Nanobody mutations against a Timema ADP-ribosylation factor

Target, ADP-ribosylation factor from Timema: MRVLCFPQAVVFVVDSSNQERLLEAHSELAKLMSEKELKDASLLILANKQDVPDCVTIEDLTKQFALHKLCCGRSWHIQACDAQSGTGLHDGLDWLSRQLVAAGVYDIT

Starting nanobody, numbered sequentially along the chain: QVQLQESGGGLVQPGGSLRLSCAASGSISSIDYMGWYRQPPGKQREWVATIEDDGTIHYADSVKGRFAISRDNAKNTVYLQMNDLKPEDTAVYYCNAFYGTDESWGQGTQVTVSS

All structures here are modelled, so every effect on binding is a prediction and not a measurement.

The first candidate is F98→L, which is expected to weaken the complex with the target greatly. In the parent sequence, the ring of F98 in the binder's CDR3 lies against H26, S27 and A30 on a target helix. With leucine, no reliable bound arrangement emerges. Leucine is still hydrophobic, so the loss suggests that this patch needs the breadth or flat shape of the ring.

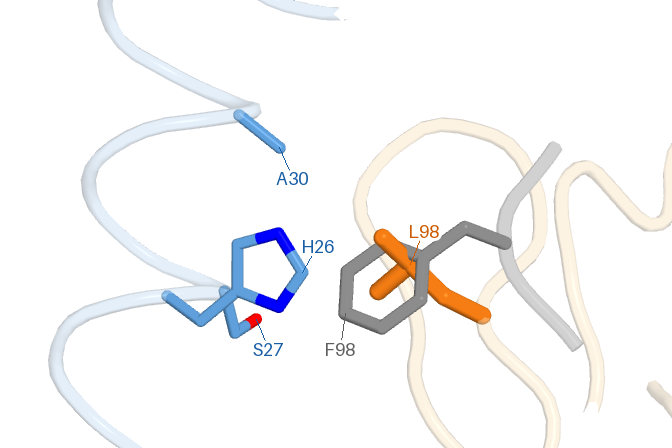
F98→L near target H26, S27 and A30, with the old side chain in gray, the new one in orange and target residues in blue. In every panel, a dashed line is a polar contact in that particular model; the text counts only contacts that most of the models share.

D53→Y weakens predicted binding to the target by a wide margin. D53, in the binder's CDR2, forms a salt bridge with target K69. Tyrosine replaces that short, negative side chain with a bulky neutral one, and the model cannot place the candidate with confidence. Losing the charge partner for the lysine is a likely cause, though the bulk may also matter.

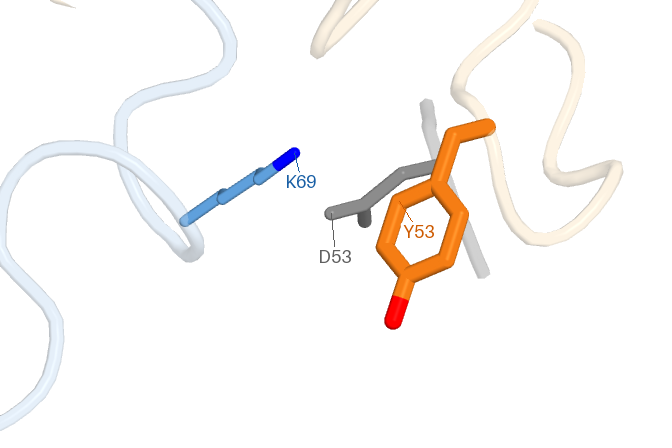
D53→Y, shown with target K69.

With E52→R, predicted binding weakens sharply. The binder's E52, also in CDR2, rests against target K69. Arginine would bring a positive charge next to that lysine, and repulsion could explain why this candidate has no dependable pose.

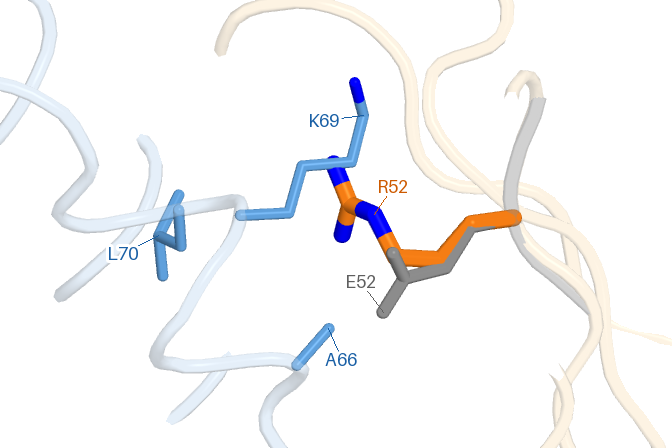
E52→R laid onto the earlier design's pose, with target A66, K69 and L70.

For D53→E, the affinity prediction is a decline from the parent sequence. Glutamate keeps the charge and adds one methylene, yet the salt bridge to target K69 gives way to a glancing contact. In the binder's framework, Q44 also loses its hydrogen bond to target N18, and R45 its backbone hydrogen bond to target E20. Together with the tyrosine result, this suggests that position 53 needs both the charge and the short reach of aspartate.

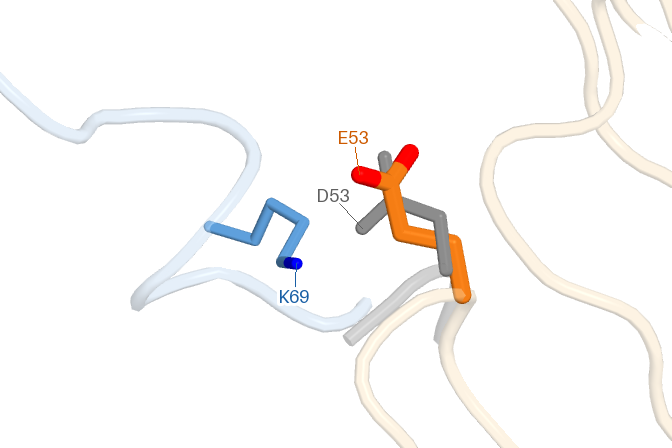
D53→E, shown with target K69.

The next candidate carries D32→E and is predicted to bind more weakly than the parent sequence. Either acid at this CDR1 position lies against target K69, so the local contact does not explain the decline. The differences appear elsewhere: binder Q44 loses its hydrogen bond to target N18, and binder F98 comes away from target S27. The longer side chain may nudge how the whole nanobody sits.

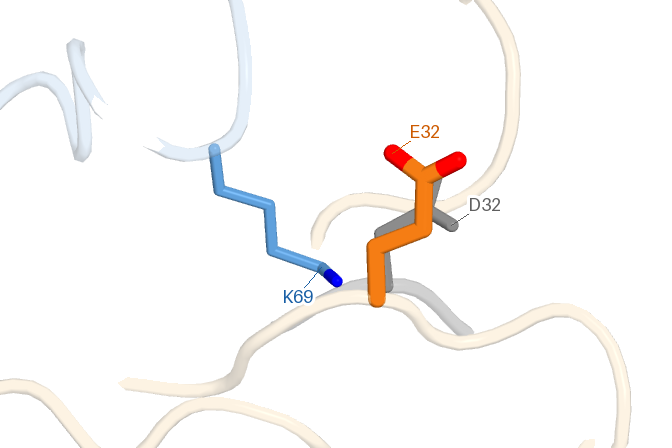
D32→E, shown with target K69.

The modelled outcome for E52→M, relative to the parent sequence, is a large loss. Methionine is close to glutamate in length and could in principle lie along target K69, but no convincing complex forms. Since a neutral replacement fares badly just as a positive one does, the negative charge of binder E52 itself seems to matter.

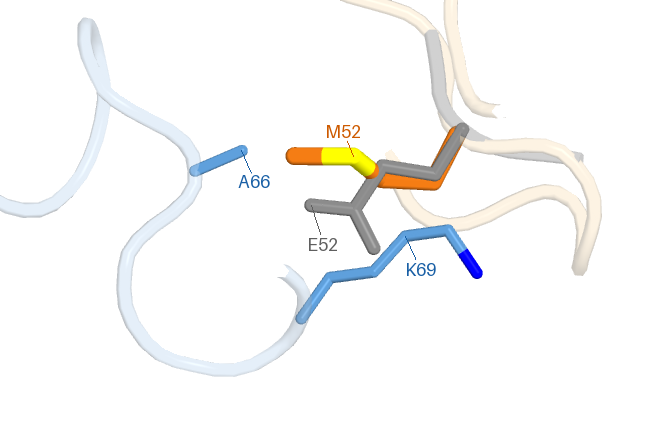
E52→M laid onto the earlier design's pose, with target A66 and K69.

H58→W is expected to leave the complex with the target about as strong as before. The binder's H58, in CDR2, leans on target K63, and tryptophan does the same. Either ring can lie along the hydrocarbon part of a lysine, and the larger one finds no new partner. The parent sequence keeps histidine.

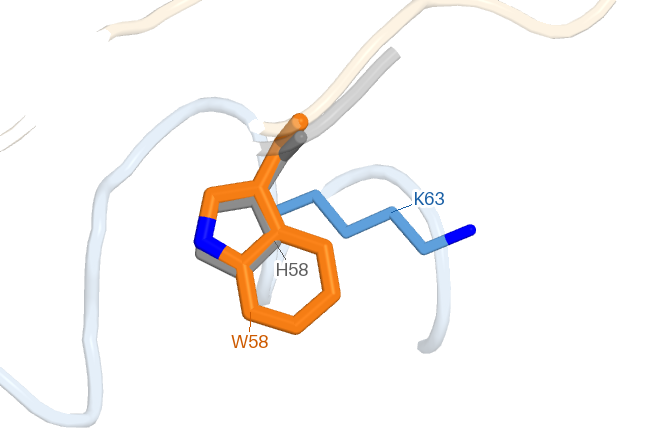
H58→W, shown with target K63.

T101→N strengthens predicted binding to the target. In the binder's CDR3, T101 only grazes target K31 and S34, whereas asparagine settles against K31. Its polar amide extends farther from the backbone than threonine's branched side chain, which plausibly suits this polar stretch of helix. This candidate becomes the parent sequence.

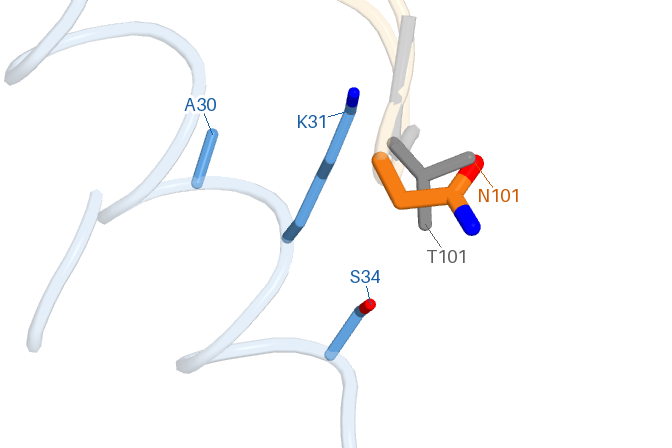
T101→N, shown with target A30, K31 and S34.

With F98→L, now made alongside N101, predicted binding again weakens greatly. The binder's phenylalanine still covers target H26, S27 and A30 in the parent sequence, and the leucine candidate again lacks a trustworthy pose. The improved contact nearby in CDR3 apparently cannot make up for the ring.

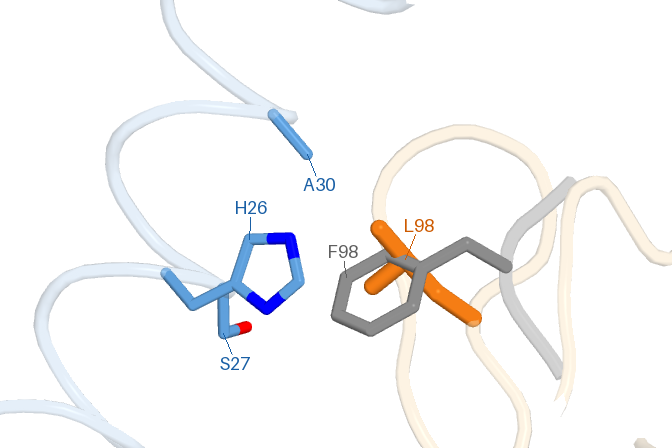
F98→L in the N101 background, shown with target H26, S27 and A30.

For D32→W, the affinity prediction shows no real departure from the parent sequence. Here the binder's D32 only brushes target K69, while tryptophan lies against both K69 and L70. At the same time, binder N101 trades its contact with target K31 for one with S34. The added surface brings no net benefit, and the acid at position 32 seems dispensable, unlike those at 52 and 53. The mutation is not carried forward.

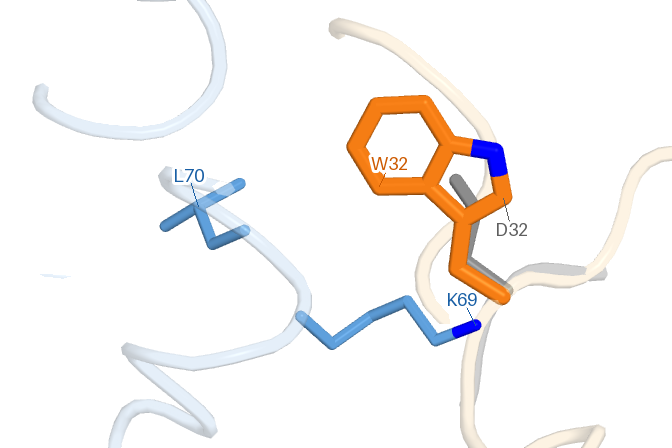
D32→W, shown with target K69 and L70.

A candidate with F98→E is predicted to bind far more weakly than the parent sequence. The binder ring that covers target H26, S27 and A30 is replaced by a carboxylate, and the model finds no secure placement. Burying a charge against this patch is probably costly, but neutral leucine also fares badly, so the missing ring is the explanation common to both.

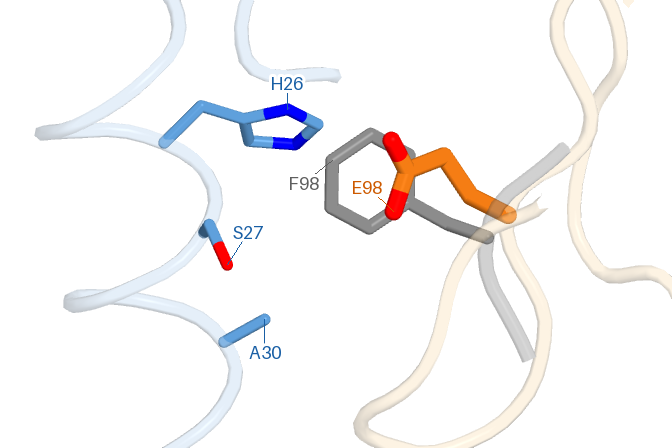
F98→E, shown with target H26, S27 and A30.

The modelled outcome for Y33→L, against the parent sequence, is a gain. The binder's Y33, in CDR1, hydrogen bonds to target H26 and rests against H26, A66 and K69. Leucine makes only light contact with H26, Q64, F65 and A66, so the local contacts alone do not account for the result.

The framework contacts change too. Binder Y37 gains a hydrogen bond to target Q64, and binder W47 comes to rest on target D60. Binder Q44 exchanges its hydrogen bond to target N18 for one to the backbone of S17 and leaves E20, while binder R45 leaves target L23. The smaller side chain may let the nanobody settle into a better overall fit. The parent sequence now carries L33 and N101.

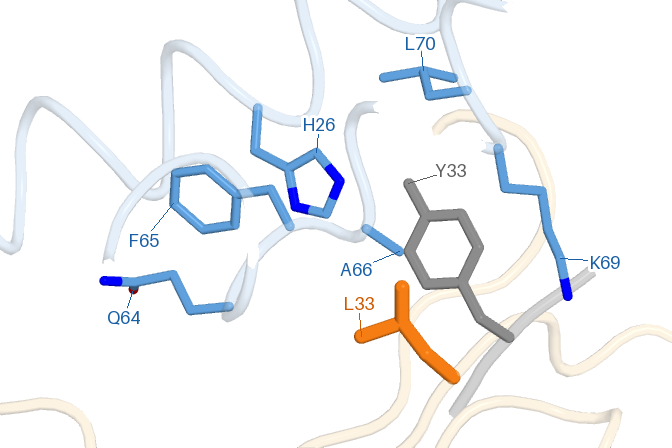
Y33→L, shown with target H26, Q64, F65, A66, K69 and L70.

F98→L, made on this new parent sequence, is expected to weaken the complex with the target severely. This time there is a pose to inspect. Leucine keeps the contact with target H26 but loses those that phenylalanine makes with S27 and A30. Binder E52 and D54 also lose the salt bridges they form with target K69 in the parent sequence. The ring may therefore both cover the helix and help hold the nanobody where CDR2 can reach the lysine.

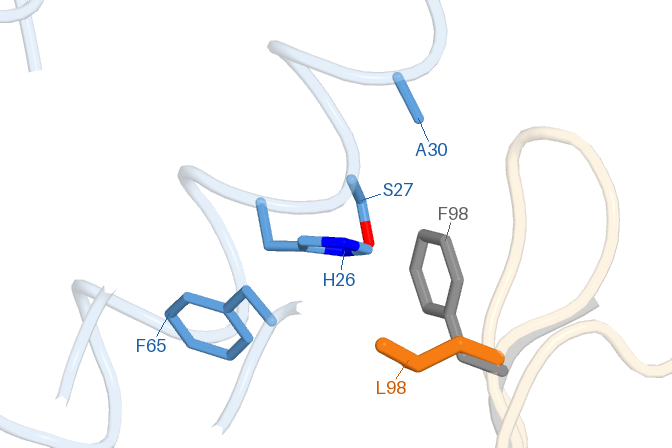
F98→L in the L33 and N101 background, shown with target H26, S27, A30 and F65.

T50→P greatly weakens predicted binding to the target. In the parent sequence, T50 of the binder's CDR2 hydrogen bonds to the backbone of target Q64. Proline has no hydroxyl to offer, and its ring restricts the backbone and tends to disrupt β-strands. Either effect could explain why the candidate cannot be placed reliably.

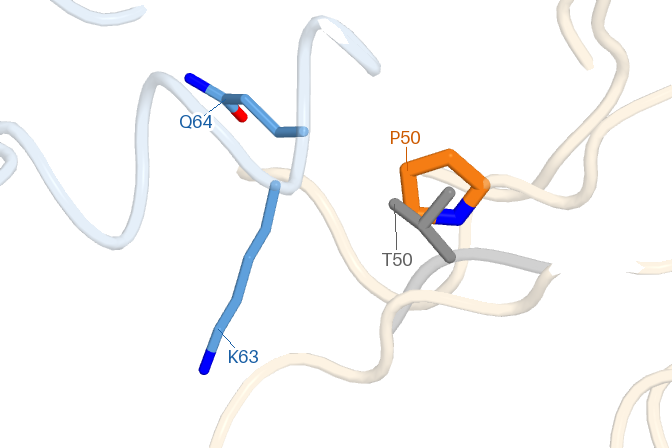
T50→P, shown with target K63 and Q64.

With E103→Y, predicted binding improves. The binder's E103, in CDR3, is by now only in faint contact with target L23 and S27. Tyrosine lies against L23 and H26 and hydrogen bonds to H26, while binder N101 gains a backbone hydrogen bond to target S27. An aromatic ring with a polar tip seems well matched to a leucine beside a histidine, and it supplies a hydrogen bond to H26 like the one given up with binder Y33. Y103 joins L33 and N101 in the parent sequence.

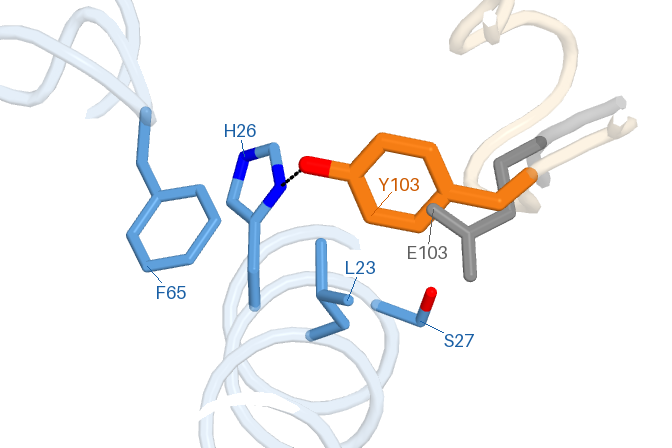
E103→Y, shown with target L23, H26, S27 and F65.

For N96→L, the affinity prediction is a decline from the parent sequence. N96, at the base of the binder's CDR3, just skims target L23. Leucine might seem a natural partner for another leucine, but it makes no consistent contact with the target, and binder T50 loses its hydrogen bond to the backbone of target Q64. Asparagine may matter mainly by supporting the shape of the binding face.

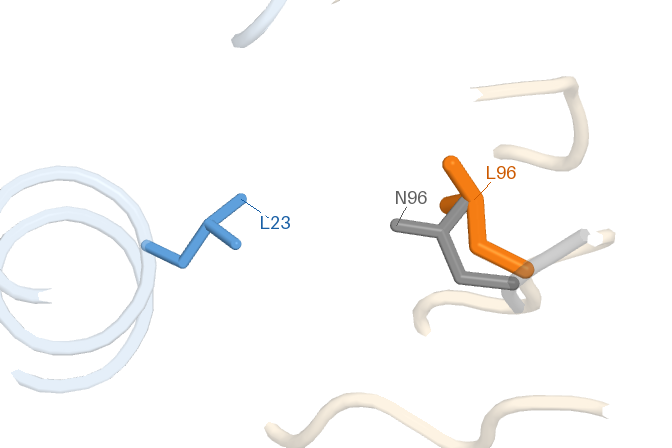
N96→L, shown with target L23.

The candidate with H58→W, now on top of L33, N101 and Y103, is predicted to bind about as strongly as the parent sequence. As before, both rings at this binder position lie against target K63, and the extra size adds no partner. Histidine stays.

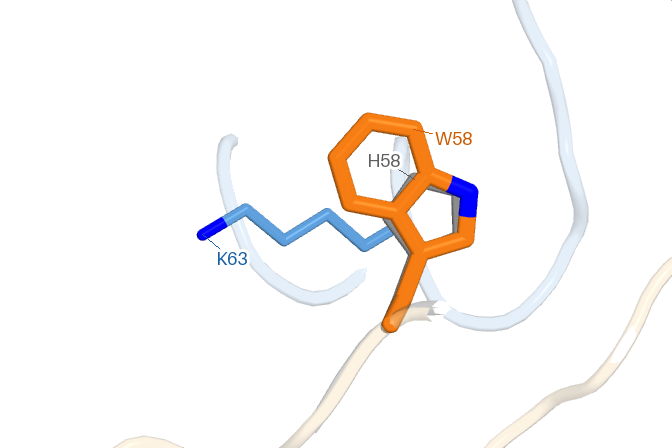
H58→W in the L33, N101 and Y103 background, shown with target K63.

The best design overall is Y33→L + T101→N + E103→Y. It is predicted to bind far better than the starting nanobody, and its interface is modelled with confidence.

Final nanobody: QVQLQESGGGLVQPGGSLRLSCAASGSISSIDLMGWYRQPPGKQREWVATIEDDGTIHYADSVKGRFAISRDNAKNTVYLQMNDLKPEDTAVYYCNAFYGNDYSWGQGTQVTVSS

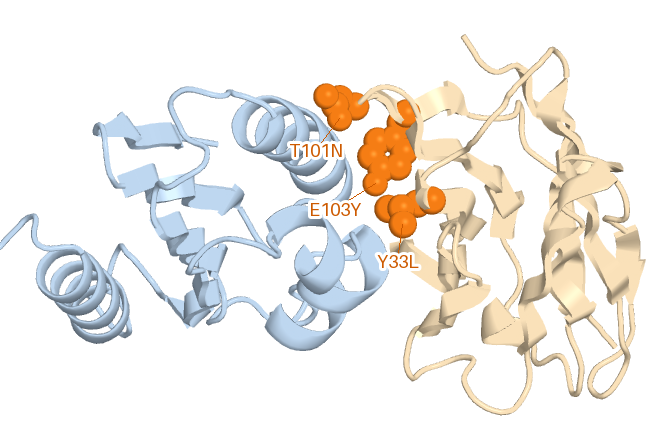
The whole final complex, with the target in pale blue, the binder in pale orange and the side chains that differ from the start as orange spheres.

Against this target, the predictions favor aromatic coverage of the helix running from L23 to K31. Binder F98 spans target H26, S27 and A30, and neither leucine nor glutamate can stand in for it. Tyrosine at binder position 103 adds packing on target L23 and a hydrogen bond to H26, while asparagine at 101 lies against target A30 and K31. Binder Y37 and W105 also cover target L23.

They also favor an acidic CDR2 around target K69, where binder E52, D53 and D54 form salt bridges in the final model. Position 52 does best as glutamate and position 53 as the shorter aspartate, while 54 is untested. Nearby, leucine is preferred to tyrosine at binder position 33, where it ends up against target F65, and T50 supplies a hydrogen bond to the backbone of target Q64.

The framework completes the modelled interface, although no mutation probes these contacts directly. Binder Y37 hydrogen bonds to target Q64, binder W47 lies over target D60, K63 and Q64, binder Q44 bonds to the target backbone at S17 and Q19, and binder R45 pairs with target E20.

The predictions argue against removing the ring at binder position 98, removing or reversing the charge at 52 or 53, lengthening the aspartate at 32 or 53 to glutamate, and placing proline at 50 or leucine at 96. Tryptophan at 32 or 58 is tolerated, but the extra bulk brings no predicted gain.